# Single substitutions in a nanobody designed against a Bacillus AMP-binding enzyme

A loop leucine near the C-terminal end of the target, a sequence from a Bacillus AMP-binding enzyme, meets the starting nanobody's CDR1, CDR3 and framework at once. All structures and binding effects described here come from computational prediction, not from experiment.

Target: QIKIRGYRVELGEVSNQLLEHKNVQQAVVIDQVDSNGKKFLCAYIVVDDEKVMGSIREYLAQKLPEYMIPQYFVKLEKLPLTPNGKIDRKVLPEPKLIEDDKSLN

Starting nanobody: QVQLQESGGGLVEAGGSLRLSCLGSGLSSDFNETGWFRQAPGKEREFVASISSSGSSTNYADSVKGRFTISRDNAKNTVYLQMSSLKPEDTAVYYCAGLRYDNDIVWGQGTQVTVSS

Modelled complex:
């Protein structure tokens, strides 16, 4: 669990709501930190119909308060797992257009 | 397949304004985020501004904060960059970029902005 804009967020609750969607096969929600130190949520999902990606935010908005809705939704073909069956965060793609912050100095 | 097309570049005096447009089919439905980058001769491409697909989240490079505004019109599949108080150092080719849901980035061809003193 983490804090987003002062609210305590249980990441498992967000991923469970995604899994309730008939077209979502797998889902994990990860907290990330931007270059300014602000936390945000990224959802990594495996879907059986790519069209779902364009509507998944609205789907969650009907189920969860706004502060629990991920900033980014990333489609993967499969969730990367360690041998222990845990999410391998090191290989999850970072979903931001902002390139290396050092180049912005 | 998916193509982004910039327009609105040109020559403008320092202190002037320009509005860039980025048009693309699926811009309102297929991207997590759309933004603008720029590249001056001999320099690396740098981030300028970005806007989320909903329009509720924007981000700006420090060098353009307060002078540039990014916005979108989803009905027209267009993202805009309003540039004000332009300086000679803003001279660059400006590129539109879209972050697809599969985390691939689509780039436009670029539009030249030249700020004269």
């Amino acid at each position: 669990q983490i804090k987003i804009r002062g609210y305590r967020v249980e990441l498992g609750e967000v991923s469970n709501q995604l899994l309730e969607h008939k077209n979502v096969q797998q889902a994990v929600v990860i907290d990330q930190v931007d270059s300014n130190g602000k936390k945000f949520l990224c959802a990594y999902i495996v879907v059986d119909d790519e069209k779902v990606m364009g509507s998944i935010r609205e789907y969650l908005a009907q189920k969860l308060p706004e502060y629990m809705i991920p900033q980014y939704f990333v489609k993967l073909e499969k969730l990367p797992l360690t041998p222990n069956g845990k999410i391998d965060r090191k290989v999850l793609p970072e979903p931001k257009l902002i390139e290396d912050d050092k180049s912005l100095n | 397949q998916v193509q982004l097309q910039e327009s609105g570049g040109g020559l403008v005096e320092a202190g002037g304004s320009l509005r860039l447009s980025c048009l693309g089919s699926g811009l309102s439905s297929d991207f997590n985020e759309t933004g603008w980058f720029r590249q001056a001769p001999g320099k690396e491409r740098e981030f300028v501004a970005s806007i989320s697909s909903s329009g509720s989240s924007t981000n700006y490079a420090d060098s353009v904060k307060g002078r540039f505004t990014i916005s979108r019109d989803n009905a027209k599949n267009t993202v805009y960059l309003q540039m004000s108080s332009l300086k000679p150092e803003d001279t660059a080719v400006y590129y539109c970029a879209g972050l697809r849901y599969d985390n691939d980035i689509v780039w436009g061809q670029g539009t030249q902005v030249t700020v004269s003193s």

Numbering runs sequentially along each chain and follows no antibody scheme. The leucine, target Leu97, initially lies against binder Glu33, Phe37, Leu99 and Ile105, while binder Asn32 and Tyr101 hydrogen-bond to the backbone of a target strand. Each variant is compared with the template, the best design so far.

## Asn32Ile

With Asn32Ile in CDR1, predicted binding is much weaker. The asparagine rests against target Tyr72 and hydrogen-bonds to the backbone of Phe73. An isoleucine side chain cannot form that bond, which may explain why the variant has no reliable pose.

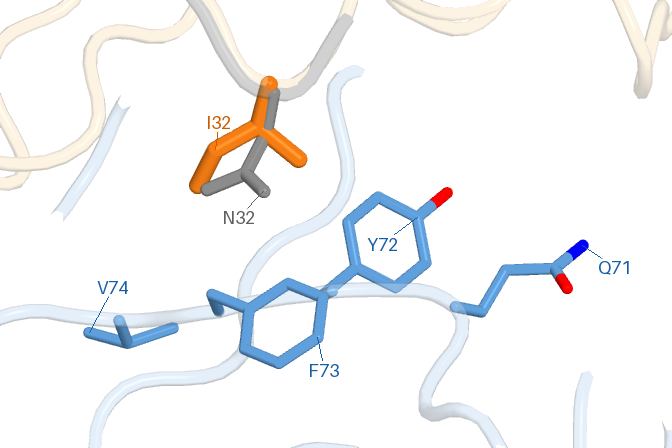
Asn32Ile overlaid on the template pose, with the old side chain gray, the new one orange and target residues, including Tyr72 and Phe73, blue. Dashes in these pictures mark polar contacts in a single prediction; the text counts only contacts that most of the models share.

## Asn103Arg

The CDR3 substitution Asn103Arg gives a poorer predicted binder. Asparagine hydrogen-bonds to the backbone of target Glu94, and the longer arginine may not fit so near the main chain, although its placement is uncertain.

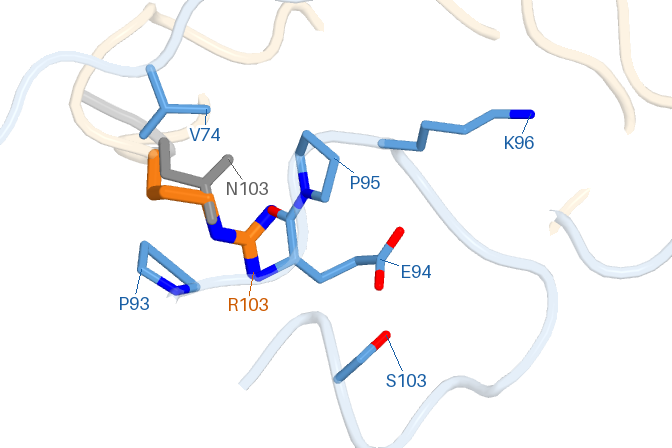
Asn103Arg beside target Val74 and Pro93 to Lys96.

## Gly35Tyr

Gly35Tyr is far inferior by the score. This CDR1 glycine only grazes target Leu97. The variant cannot be placed with confidence, but a ring here plausibly takes up space that the leucine needs.

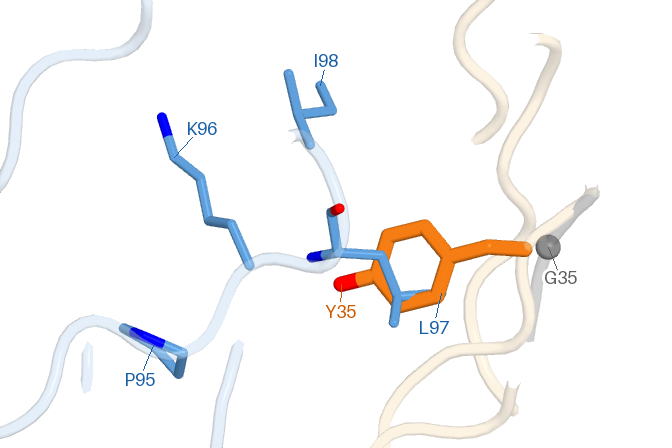
Gly35Tyr overlaid on the template pose near target Pro95 to Ile98.

## Arg100Pro

Predicted binding becomes much weaker with Arg100Pro. The arginine has no persistent target contact, yet the variant lacks a dependable pose. Proline may distort the CDR3 backbone between two contacting binder residues, Leu99 and Tyr101.

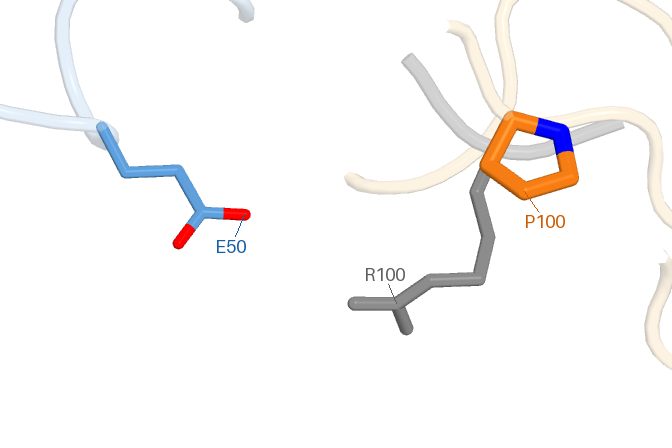
Arg100Pro overlaid on the template pose, with target Glu50.

## Arg100Leu

Arg100Leu leaves predicted binding essentially unchanged. Neither side chain engages the target steadily, which suggests that the positive charge is dispensable. Binder Ile105 gains a contact with target Lys102 to no evident benefit, and the template keeps arginine.

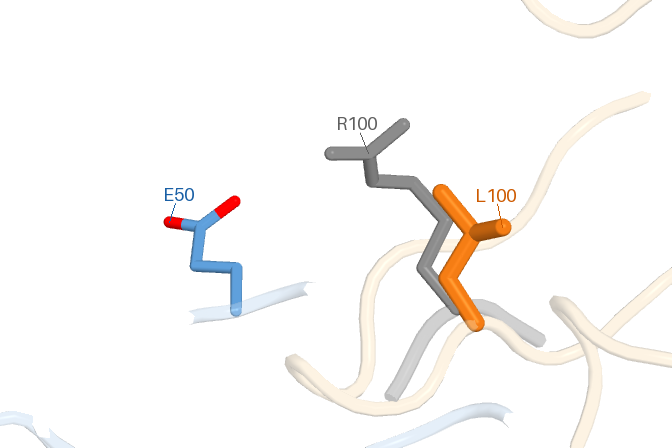
Arg100Leu shown with target Glu50.

## Asn103Lys

Asn103Lys makes a much poorer predicted binder. The amide that bonds to target Glu94 is removed, and no trustworthy pose emerges. As with arginine, a long cationic chain seems ill suited to this spot.

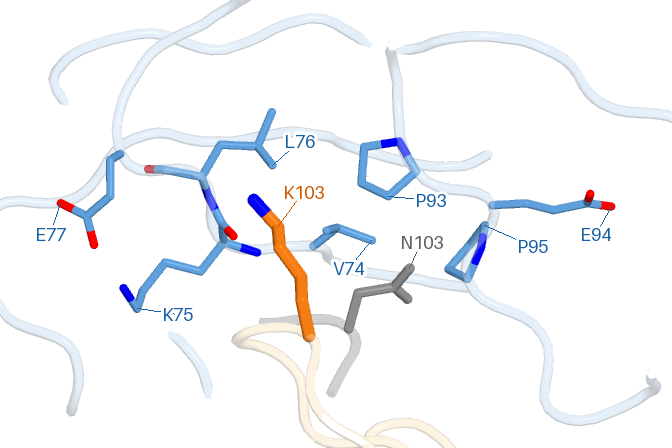
Asn103Lys overlaid on the template pose near target Val74 to Glu77 and Pro93 to Pro95.

## Arg100Tyr

By the score, Arg100Tyr is far inferior to the template. The complex becomes uncertain even though arginine has no steady target contact to lose, so the contacts do not explain this result.

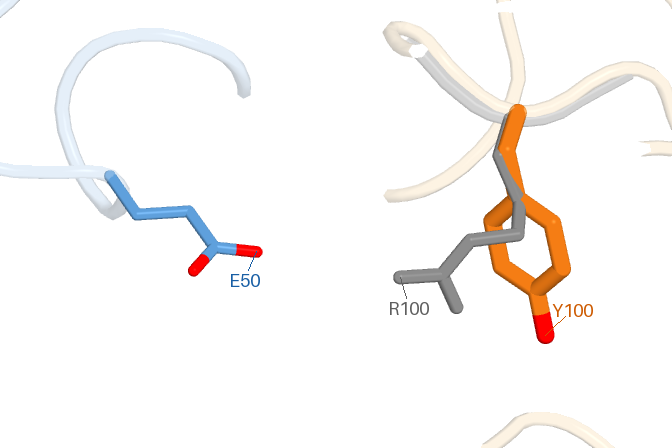
Arg100Tyr shown with target Glu50.

## Tyr101Pro

Tyr101Pro, in CDR3, leads to much weaker predicted binding. The tyrosine lies against target Met53 and Phe73 and forms a main-chain hydrogen bond with the backbone of Lys75. Proline lacks both the aromatic ring and a backbone NH, so it may disrupt packing and strand pairing together. No convincing pose remains.

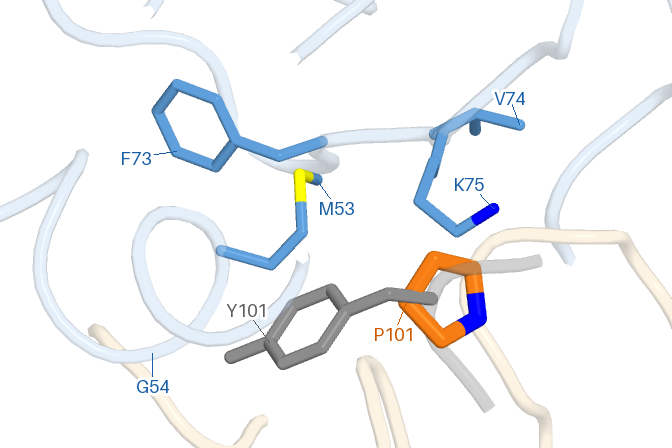
Tyr101Pro overlaid on the template pose beside target Met53, Phe73 and Lys75.

## Leu99Phe

The Leu99Phe variant is a far poorer predicted binder. This CDR3 leucine nestles against target Pro95, Lys96 and Leu97. Phenylalanine is also hydrophobic but yields no reliable complex, suggesting that a larger, rigid ring fits the loop badly.

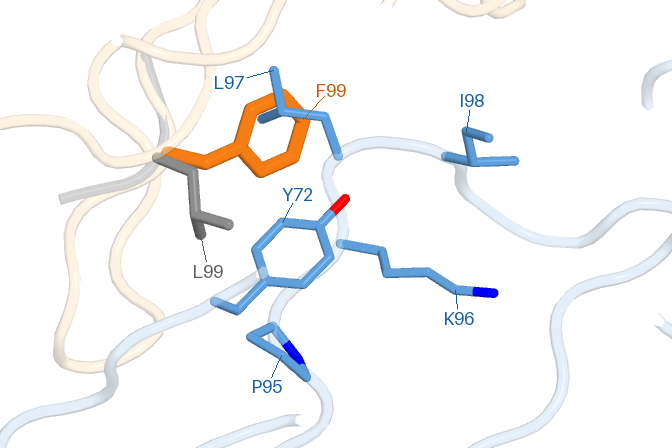
Leu99Phe overlaid on the template pose near target Tyr72 and Pro95 to Ile98.

## Asn103Phe

Predicted binding is far weaker for Asn103Phe. Phenylalanine cannot reproduce the hydrogen bond to target Glu94, and the pose is unresolved. Its bulk may crowd the target loop.

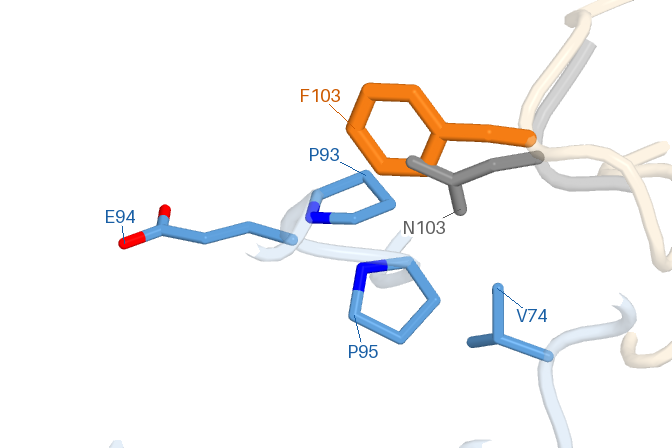
Asn103Phe beside target Val74 and Pro93 to Pro95.

## Ser57Arg

With Ser57Arg in CDR2, predicted binding is stronger, and this variant becomes the template. Serine merely brushes target Gln71, whereas arginine lies against Asp34, Phe40 and Gln71 and forms a salt bridge with Asp34. Its reach and complementary charge probably account for the gain. Binder Ser53 also acquires a hydrogen bond to the target's own Arg57, which may contribute.

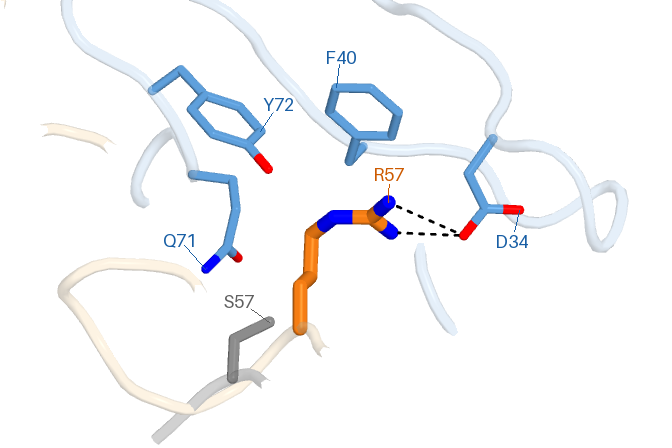
Ser57Arg with target Asp34, Phe40, Gln71 and Tyr72.

## Ser53Gln

Ser53Gln, also in CDR2, is superior by the score and is carried forward. Both serine and glutamine hydrogen-bond to target Arg57, so the partner is unchanged. The longer amide side chain may meet the guanidinium group with better geometry.

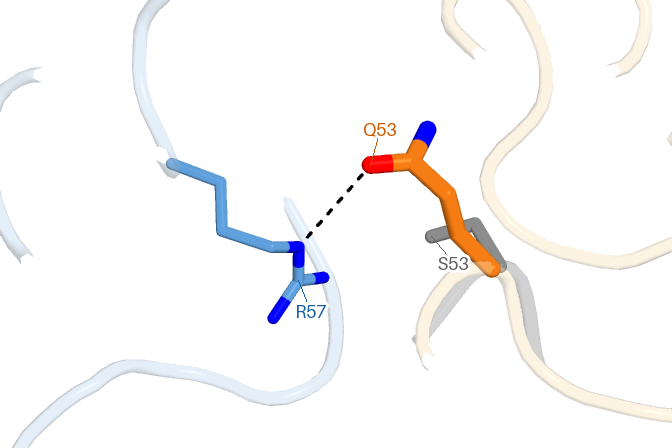
Ser53Gln beside target Arg57.

## Asn103Leu

Asn103Leu is about level with the template by the score and is not adopted. The hydrogen bond to target Glu94 gives way to packing against Val74, Pro93 and Pro95. A moderately sized aliphatic group can apparently offset the lost bond by using this nonpolar patch.

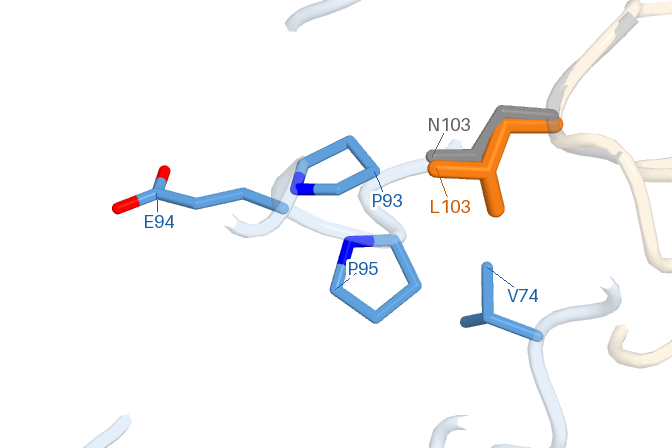
Asn103Leu with target Val74, Pro93, Glu94 and Pro95.

## Ser50Trp

A much poorer predicted binder results from Ser50Trp. The CDR2 serine makes only glancing contact with target Leu97, and the variant has no well-defined pose. As at binder position 35, a large ring may obstruct the leucine's approach.

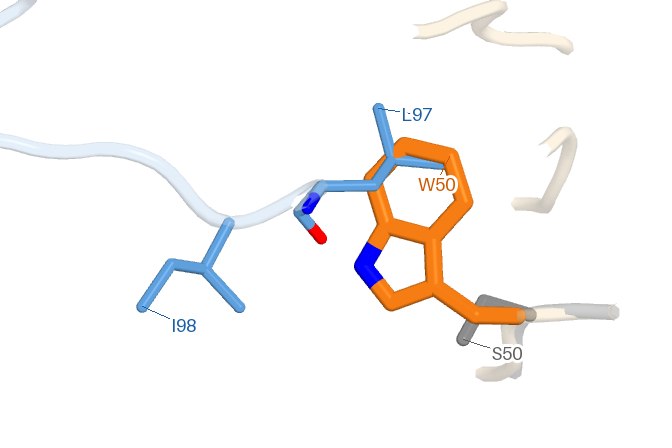
Ser50Trp overlaid on the template pose near target Leu97 and Ile98.

## Asn32Val

Asn32Val gives far weaker predicted binding. The asparagine's contacts with target Tyr72 and Phe73 are replaced by no dependable arrangement. Valine is smaller than isoleucine yet also fares badly, pointing to the missing amide or to β-branching more than to size.

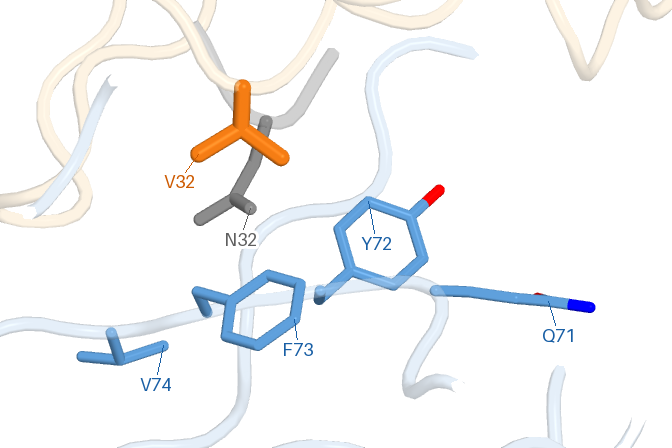
Asn32Val beside target Gln71 to Val74.

## Ala97Ile

Ala97Ile, at the base of CDR3, is inferior by the score. Alanine lightly touches target Leu97, while isoleucine contacts target Leu104 in a shifted pose. Binder Ser56 loses its hydrogen bond to target Gln71, and binder Arg57 and Ile105 lose their packing against target Phe40 and Leu97, respectively. The added bulk appears to gain local contact at the expense of the wider fit.

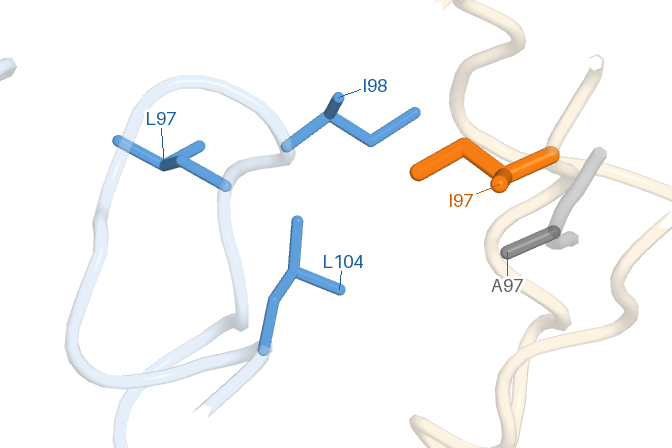
Ala97Ile with target Leu97, Ile98 and Leu104.

## Glu33Asp

Predicted binding stays about the same with Glu33Asp in CDR1, so the template retains glutamate. The shorter acid preserves the hydrogen bond and packing with target Tyr72 but gives up the contact with Leu97. The tyrosine therefore seems to be this position's more important partner.

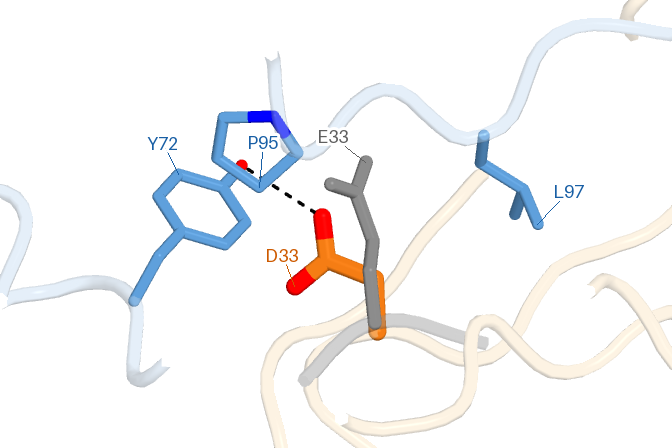
Glu33Asp with target Tyr72, Pro95 and Leu97.

## Asn103Tyr

Asn103Tyr is far inferior by the score. No credible pose replaces the one in which asparagine bonds to target Glu94. Tyrosine fares like phenylalanine despite its hydroxyl, consistent with there being too little room for a ring.

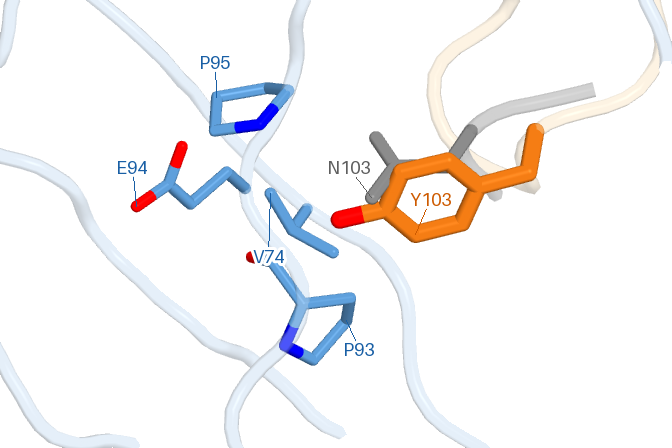
Asn103Tyr beside target Val74 and Pro93 to Pro95.

## Ser29Arg

Ser29Arg in CDR1 produces a better predicted binder and joins the template. Serine skims target Met53 and Gly54, and arginine touches Gly54 and Glu58 just as lightly. Attraction to the acidic Glu58 is possible, but no salt bridge is seen, and such marginal contacts leave the cause open.

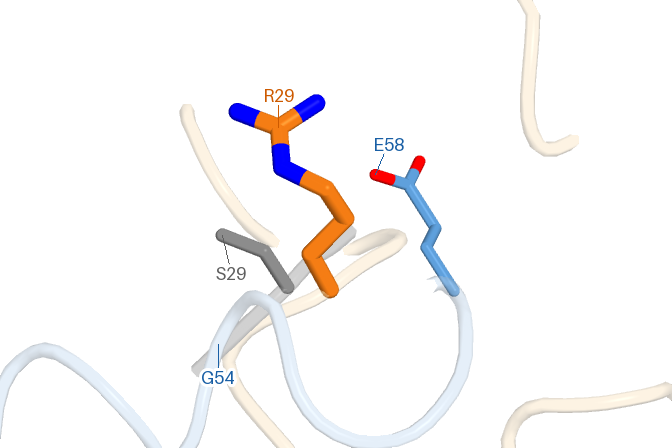
Ser29Arg near target Gly54 and Glu58.

## Ser29Arg, Ser53Gln and Ser57Arg together

The best design carries these three substitutions. Its predicted binding is much stronger than that of the starting nanobody, and its interface is modelled with moderate confidence.

Final nanobody: QVQLQESGGGLVEAGGSLRLSCLGSGLSRDFNETGWFRQAPGKEREFVASISQSGSRTNYADSVKGRFTISRDNAKNTVYLQMSSLKPEDTAVYYCAGLRYDNDIVWGQGTQVTVSS

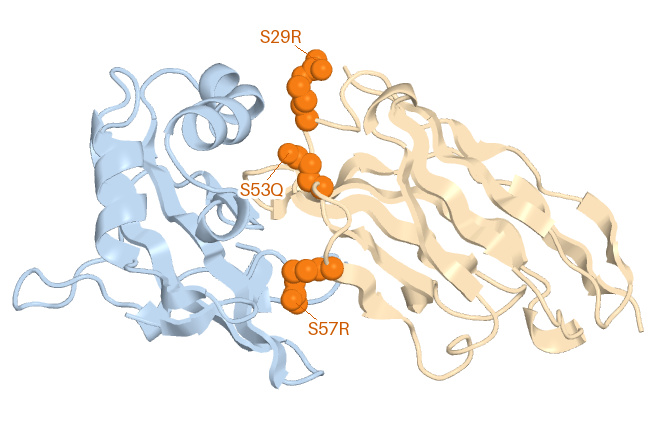
The final complex, with the target pale blue, the binder pale orange and the Ser29Arg, Ser53Gln and Ser57Arg side chains as orange spheres.

The predictions favor a binder that holds both the target strand from Tyr72 to Lys75 and the loop around Leu97. Along the strand, this means an amide at binder position 32, an acid of either length at 33, and tyrosine with its backbone hydrogen bond at 101. Along the loop, it means leucine at binder position 99 and asparagine or leucine at 103. Binder Phe37 and Ile105 cover target Leu97, and binder Trp107 meets target Glu99, although these positions are untested.

The predicted gains come from longer polar side chains around this core: arginine at binder position 57 to pair with target Asp34, glutamine at 53 to bond with and lie against target Arg57, and arginine at 29 near target Glu58. Binder Ser54 and Ser56 supply further hydrogen bonds to target Gln71.

In the binder, the predictions argue against bulky replacements for Gly35, Ser50 and Ala97, which border target Leu97. They also disfavor β-branched hydrophobic residues at 32, proline at 100 or 101, aromatic rings at 99, 100 or 103, and long cationic side chains at 103.